# Reshaping a nanobody against a halobacterial protein

The target, a Halobacterial output domain-containing protein from Halobacteria: MEPETTSITLRVARALAEIEGVEPHQLEYSLYNCINTEALELLMTSKQPEWELTFRVPDHTVTVHGTGAIEIDGELVDEGSENSIFKE

The starting nanobody (VHH): ELQLVESGGGLVQAGGSLTVSCAASGFPIDGSPMGWSRQAPGKERELVAAILSPYSFMYADTVKGRFTISRDNAKNTLYLQMNSLKPEDTAMYYCAKIVLEGGSLRFYWGQGTQVTVSG

This is the structural model for those sequences.
């Protein structure tokens, strides 16, 4: 589920909502109609971070990287880095 | 009696192109998550391309822009078009049926087809 880290599905929804100037629940589409969100979540738990998955929503092209980074229409909108354990 | 039979592998010159095919039987590939994995000698199997739903395509970073996954539902066949091949693409390529069960991804794959890229 989403125990201690924000799920990739929610992060994509938030990024799209920010671009559209609405709250995530106000988006005119549902991500589950655009991508299999369960499969996306499971890919994020895989051992390999070197992949990308691209799909379309009505007005945007979304790319999710195995590192957790999110691009919308070719622009990085979420770096996906929450790796504070390796910092001071 | 689910079967996946890969073919089309061979020796190809660096910079060249090759298409590998996967004939599926025992289930329709239409609507099934499908993909291609590869395994080089001494390396772990890696998923290089997948169709996870009608709306989403996954590629490993190392093949993005060079490989294209596609399918022909009438022939029940999955394809991987490989362009701009590099020696590091040398591997056994496996067709995979991807199944979502109990919060896990499971892969069912065939015997593989060898792709060898010479410099």
């Amino acid at each position: 589920m989403e125990p201690e880290t924000t799920s990739i599905t929610l992060r994509v929804a938030r990024a799209l909502a920010e671009i559209e100037g609405v709250e995530p629940h106000q988006l005119e589409y549902s991500l589950y109609n655009c991508i299999n969100t369960e499969a996306l979540e499971l890919l994020m738990t895989s051992k390999q971070p070197e992949w990308e998955l691209t799909f379309r929503v009505p007005d945007h092209t979304v790319t999710v990287h195995g590192t957790g980074a999110i691009e919308i229409d070719g622009e990085l909108v979420d770096e996906g880095s929450e790796n504070s354990i390796f910092k001071e | 009696e689910l079967q996946l039979v890969e073919s089309g592998g061979g020796l190809v010159q660096a910079g060249g192109s090759l298409t590998v095919s996967c004939a599926a039987s025992g289930f329709p590939i239409d609507g099934s998550p499908m993909g291609w994995s590869r395994q080089a000698p001494g390396k772990e199997r890696e998923l290089v391309a997948a169709i996870l739903s009608p709306y989403s395509f996954m590629y490993a970073d190392t093949v993005k822009g060079r490989f294209t996954i596609s399918r022909d539902n009438a022939k029940n066949t999955l394809y991987l078009q490989m362009n701009s091949l590099k020696p590091e693409d040398t591997a056994m390529y496996y067709c995979a049926k991807i199944v979502l069960e109990g919060g896990s991804l499971r892969f069912y794959w065939g015997q593989g087809t060898q792709v060898t890229v010479s410099g």

The site combines a helical surface, including target Ala39, Leu42 and Leu43, with a strand that includes target Trp51 to Thr54. The binder's CDR2 pairs with that strand through backbone hydrogen bonds, its CDR3 rests on the helix, and its framework Lys64 forms a salt bridge with target Glu52.

Numbering is sequential along each chain and follows no antibody scheme. Residues belong to the binder unless marked as the target's. Each step changes the parent, meaning the best design so far. All structures and shifts in binding are predictions, not measurements.

## Step 1

Q: What does L52M+S104W do to the starting design?

A: Computed binding goes down. In the parent, CDR2 Leu52 lies against target Leu43 and Leu53, while CDR3 Ser104 grazes target Leu42. The variant cannot be placed reliably, so its contacts offer no explanation, and neither change can be blamed alone.

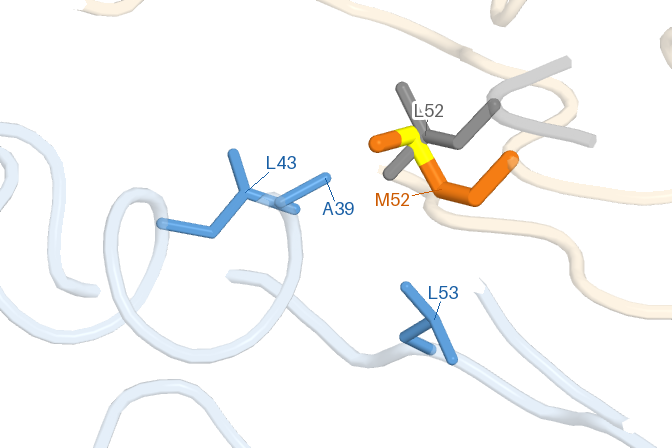
L52M beside target Ala39, Leu43 and Leu53, with the old side chain gray, the new one orange and target residues blue. In every panel, a dashed line is a polar contact in that particular model; the discussion ignores those that don't recur across predictions.

## Step 2

Q: How does S104G, which removes a side chain, fare?

A: Predicted binding is about level, and the parent stays. Glycine, like serine, only brushes target Leu42, suggesting that the hydroxyl contributes little. Leu52 loses contact with target Leu43 at no evident cost.

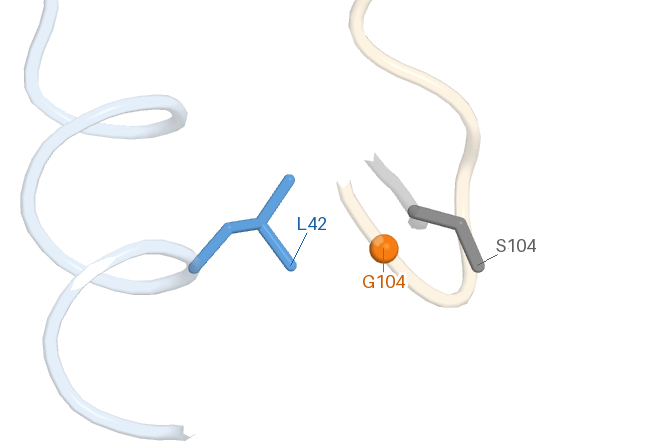
S104G near target Leu42.

## Step 3

Q: What about a long, nonpolar side chain there, with S104M?

A: The predicted effect is neutral, and Ser104 remains. Despite its reach, methionine hardly meets target Leu42, so it probably buries little extra surface. Leu52 again parts from target Leu43.

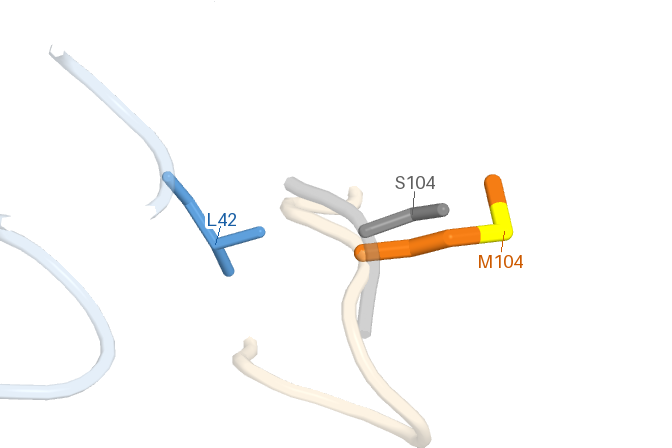
S104M near target Leu42.

## Step 4

Q: What follows from M58K in CDR2?

A: The change is expected to hurt. Met58 nestles against target Trp51 and Leu53, whereas the lysine variant has no dependable bound model. A likely reason is the cost of drawing a charge out of water into a hydrophobic patch.

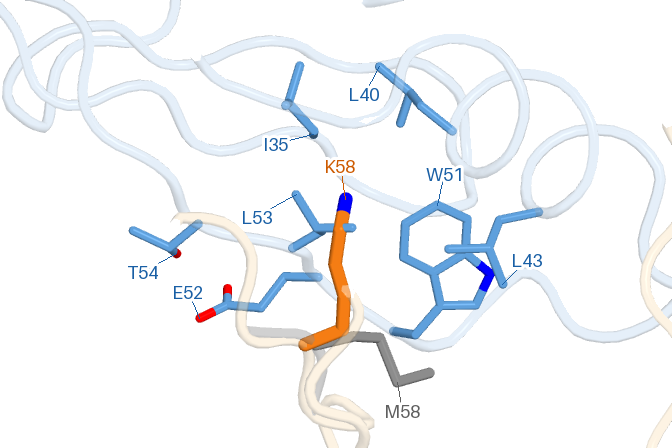
M58K laid onto the parent's pose, near target Trp51 and Leu53.

## Step 5

Q: How does L100P in CDR3 compare with the parent?

A: Computed binding goes up, making this the new parent. Leu100 contacts target Ala39, while Pro100 meets target Glu38 as well. Leu52 trades target Leu43 for target Ala39, and Ser53 gains a hydrogen bond to the backbone of target Cys34. Proline's compact, rigid ring may seat the loop better on the helix.

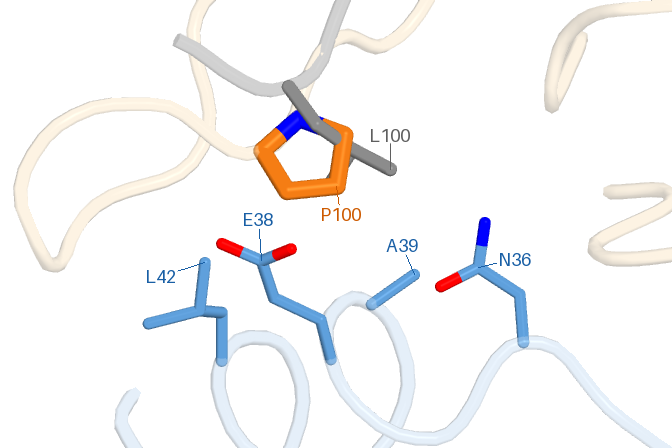
L100P beside target Asn36, Glu38, Ala39 and Leu42.

## Step 6

Q: What does Y59I do in CDR2?

A: It ties with the parent in silico and is not kept. Isoleucine preserves the backbone hydrogen bond to target Glu52 and adds packing against that residue. The main chain seems to matter more here than the side chain.

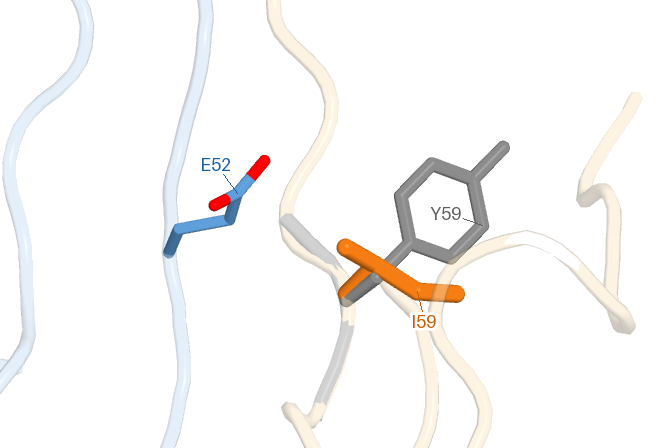
Y59I beside target Glu52.

## Step 7

Q: What happens with S53I+S56W, both in CDR2?

A: The predicted effect is strongly negative. In the parent, Ser53 bonds to the backbone of target Cys34 and Ser56 sits against target Ile35. The variant yields no trustworthy pose. The larger side chains may crowd this close approach, but their effects cannot be separated.

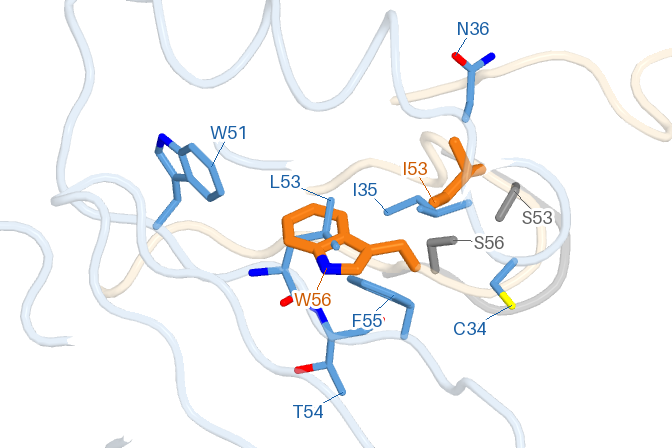
S53I+S56W laid onto the parent's pose, near target Cys34, Ile35, Asn36 and Phe55.

## Step 8

Q: How does S53F fare on its own?

A: Computed binding holds steady, and Ser53 stays. Phenylalanine gives up the hydrogen bond to target Cys34 and only skims target Ile35 and Asn36. That bond therefore looks dispensable, and bulk at this position is not necessarily harmful.

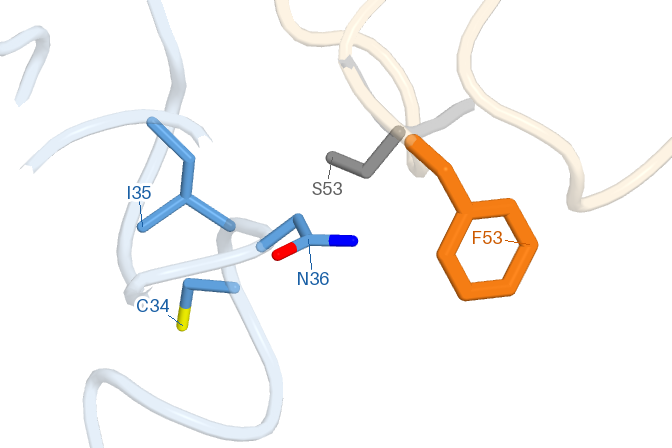
S53F beside target Cys34, Ile35 and Asn36.

## Step 9

Q: What comes of L52V+L105F, spanning CDR2 and CDR3?

A: The pair underperforms in silico. Val52 keeps target Leu53 but exchanges target Ala39 for target Ile35. Phe105 adds target Ala39 to the existing contacts with target Leu42 and Leu43, and Pro100 reaches target Leu42.

Meanwhile, Ser53 switches its hydrogen bond from target Cys34 to target Asn36, and Leu47 loses a backbone hydrogen bond to target Gln48. The added packing may come with a poorer overall seating, though neither change is isolated.

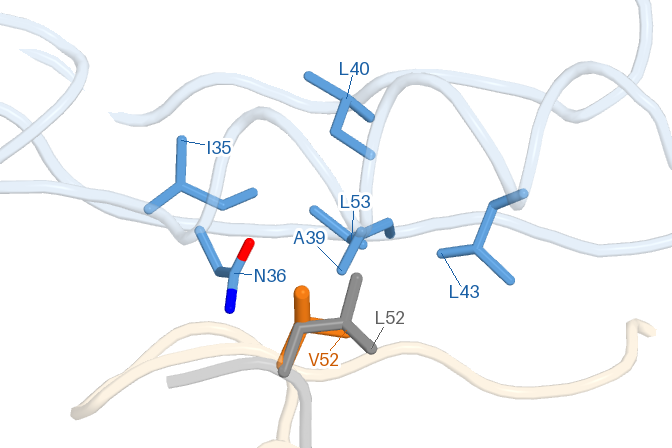
L52V among target Ile35, Ala39, Leu43 and Leu53.

## Step 10

Q: What comes of P33L+S56A, spanning CDR1 and CDR2?

A: The predicted effect is positive, and both changes enter the parent. Leu33 rests on target Asn36, which Pro33 only grazes. Ala56 retains target Ile35 and adds target Phe55, a nonpolar setting that plausibly suits a methyl group better than serine's hydroxyl.

Tyr55 also gains a backbone hydrogen bond with target Arg56, extending the strand pairing. Leu47 loses its bond to target Gln48, and Leu52 its contact with target Ala39. The credit belongs to the pair.

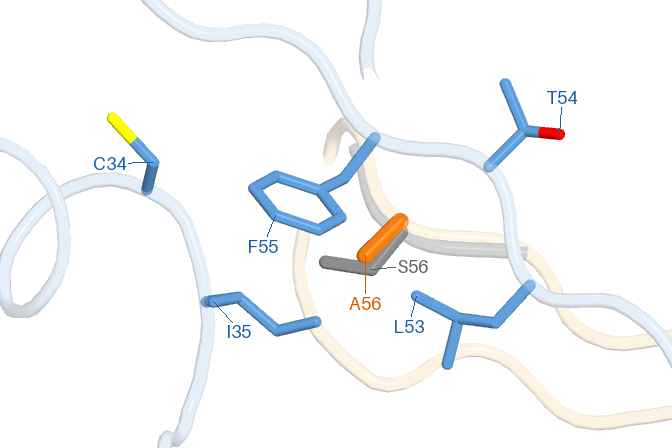
S56A beside target Ile35, Leu53 and Phe55.

## Step 11

Q: How does Y55W+P100V compare with this parent?

A: It scores about level and is set aside. Trp55 keeps the backbone bond to target Arg56 and also leans on that residue. Val100 retains target Glu38 and Ala39 and adds target Leu42, but Glu44 loses a salt bridge with target Lys47. These shifts may cancel, or each may matter little.

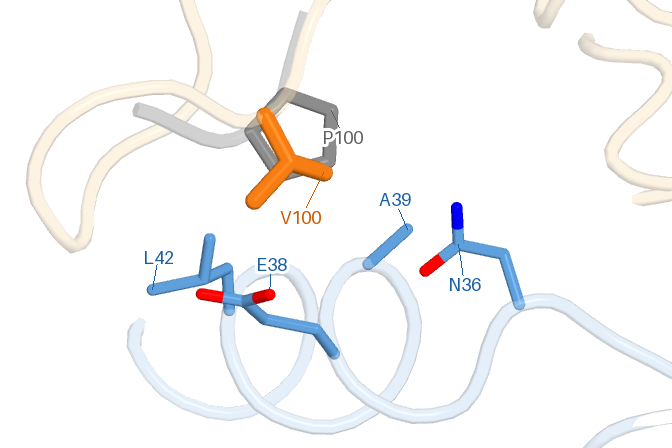
P100V beside target Glu38, Ala39 and Leu42.

## Step 12

Q: What does a positive charge in CDR3, from S104R, do?

A: Predicted binding is essentially unchanged, so the parent stands. Arginine makes the same glancing contact with target Leu42 as serine and finds no acidic partner on the target.

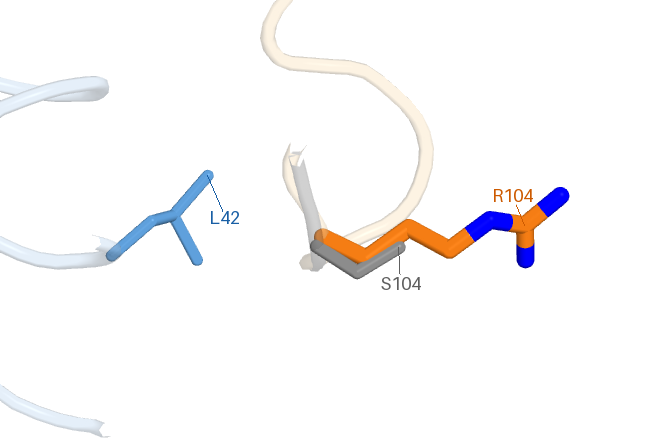
S104R near target Leu42.

## Step 13

Q: What is the effect of S53G in CDR2?

A: It is expected to help and is carried forward. Serine's hydrogen bond to target Cys34 disappears, leaving Gly53 in faint contact with target Cys34 and Ile35. Its neighbour Leu52, however, gains a backbone hydrogen bond with target Asn36. Glycine's flexibility may let the main chain adopt the shape needed for that bond.

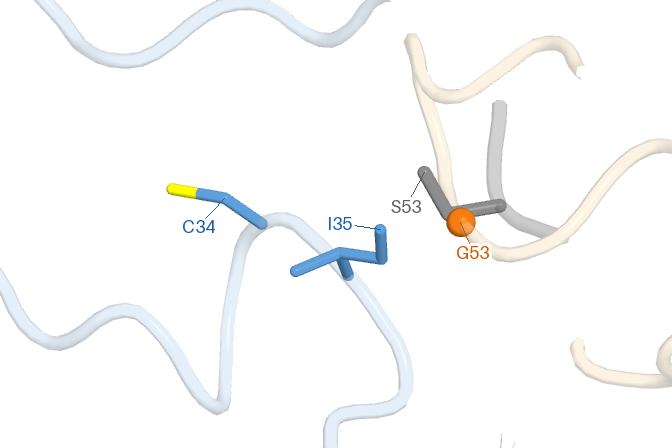
S53G beside target Cys34 and Ile35.

## Step 14

Q: How does L52P fare next door?

A: It scores below the parent. Pro52 keeps the contact with target Leu53 and the backbone bond with target Asn36, and adds target Ile35, while Leu105 loses target Ala39. Proline may strain the loop or fill the hydrophobic space less well than leucine, but the contacts do not settle this.

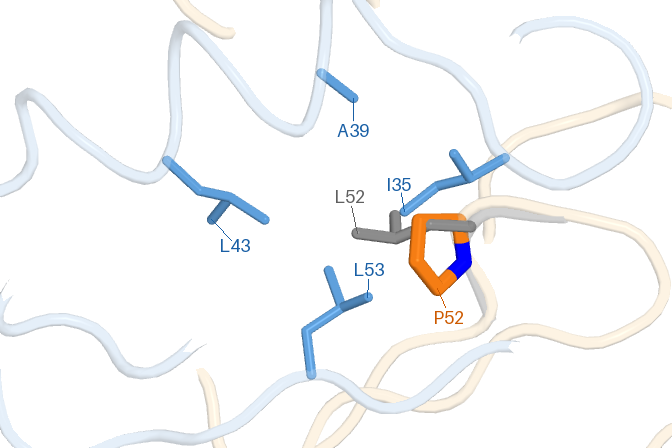
L52P among target Ile35, Ala39, Leu43 and Leu53.

## Step 15

Q: What does L33Y do in CDR1?

A: Computed binding goes down. Tyrosine still lies against target Asn36 and now hydrogen-bonds to it, but Leu52 loses its backbone bond to the same residue. The larger ring may displace a more useful interaction than the one it creates.

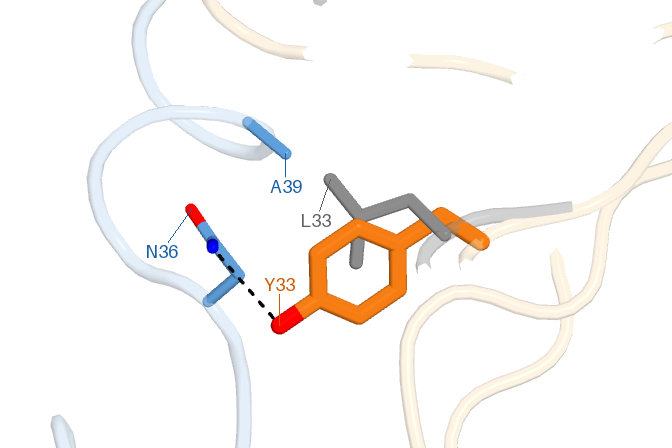
L33Y beside target Asn36 and Ala39.

## Step 16

Q: What happens with P28L+S104R?

A: The predicted effect is neutral, and neither change is kept. Position 28 in CDR1 has no lasting contact with the target as proline or leucine, and Arg104, like serine, merely brushes target Leu42. Both seem too peripheral to matter.

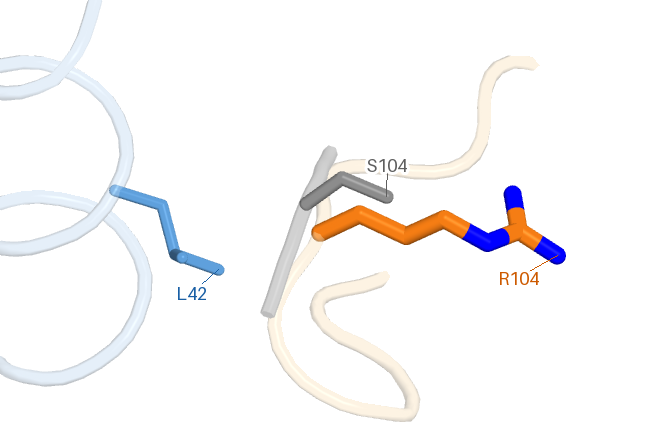
S104R near target Leu42.

## Step 17

Q: What happens with V99L+S104R, both in CDR3?

A: The variant roughly matches the parent in silico and does not replace it. Neither valine nor leucine at 99 engages the target steadily, and position 104 still only skims target Leu42. Pro100 loses target Ala39 without an apparent penalty.

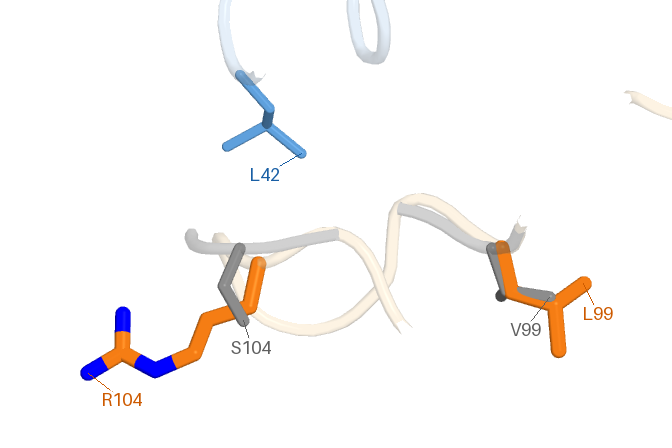
V99L+S104R with target Leu42.

## What this target wants

The best design carries P33L+S53G+S56A+L100P, and its predicted binding is far better than that of the start.

Its sequence: ELQLVESGGGLVQAGGSLTVSCAASGFPIDGSLMGWSRQAPGKERELVAAILGPYAFMYADTVKGRFTISRDNAKNTLYLQMNSLKPEDTAMYYCAKIVPEGGSLRFYWGQGTQVTVSG

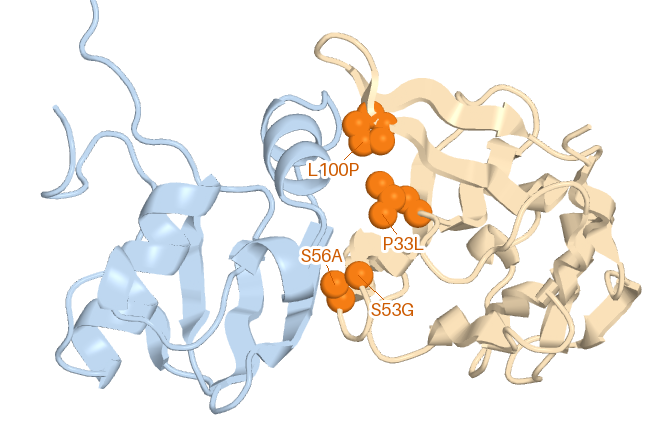
The final complex, with the target pale blue, the binder pale orange and side chains that differ from the start as orange spheres.

The predictions favor a binder that pairs its main chain with the target's. Tyr55, Phe57, Tyr59 and Asp61 bond to target Arg56, Thr54, Glu52 and Glu50, respectively, with the Lys64 salt bridge to target Glu52 alongside. Leu52 adds a backbone bond to target Asn36, apparently helped by a flexible glycine at 53.

Around this pairing, the models favor nonpolar side chains of fitting size: methionine at 58 against target Trp51 and Leu53, leucine at 52 against target Leu53, and the jointly introduced Ala56 and Leu33, the first against target Ile35 and Phe55, the second against target Asn36. Compact Pro100 and aliphatic Leu105 cover the helix.

The predictions argue against lysine at 58, proline at 52, tyrosine at 33, and the combinations L52M+S104W, L52V+L105F and especially S53I+S56W. The changes tried at 28, 59, 99 and 104 bring no computed gain. An added contact is best judged together with what it disturbs elsewhere.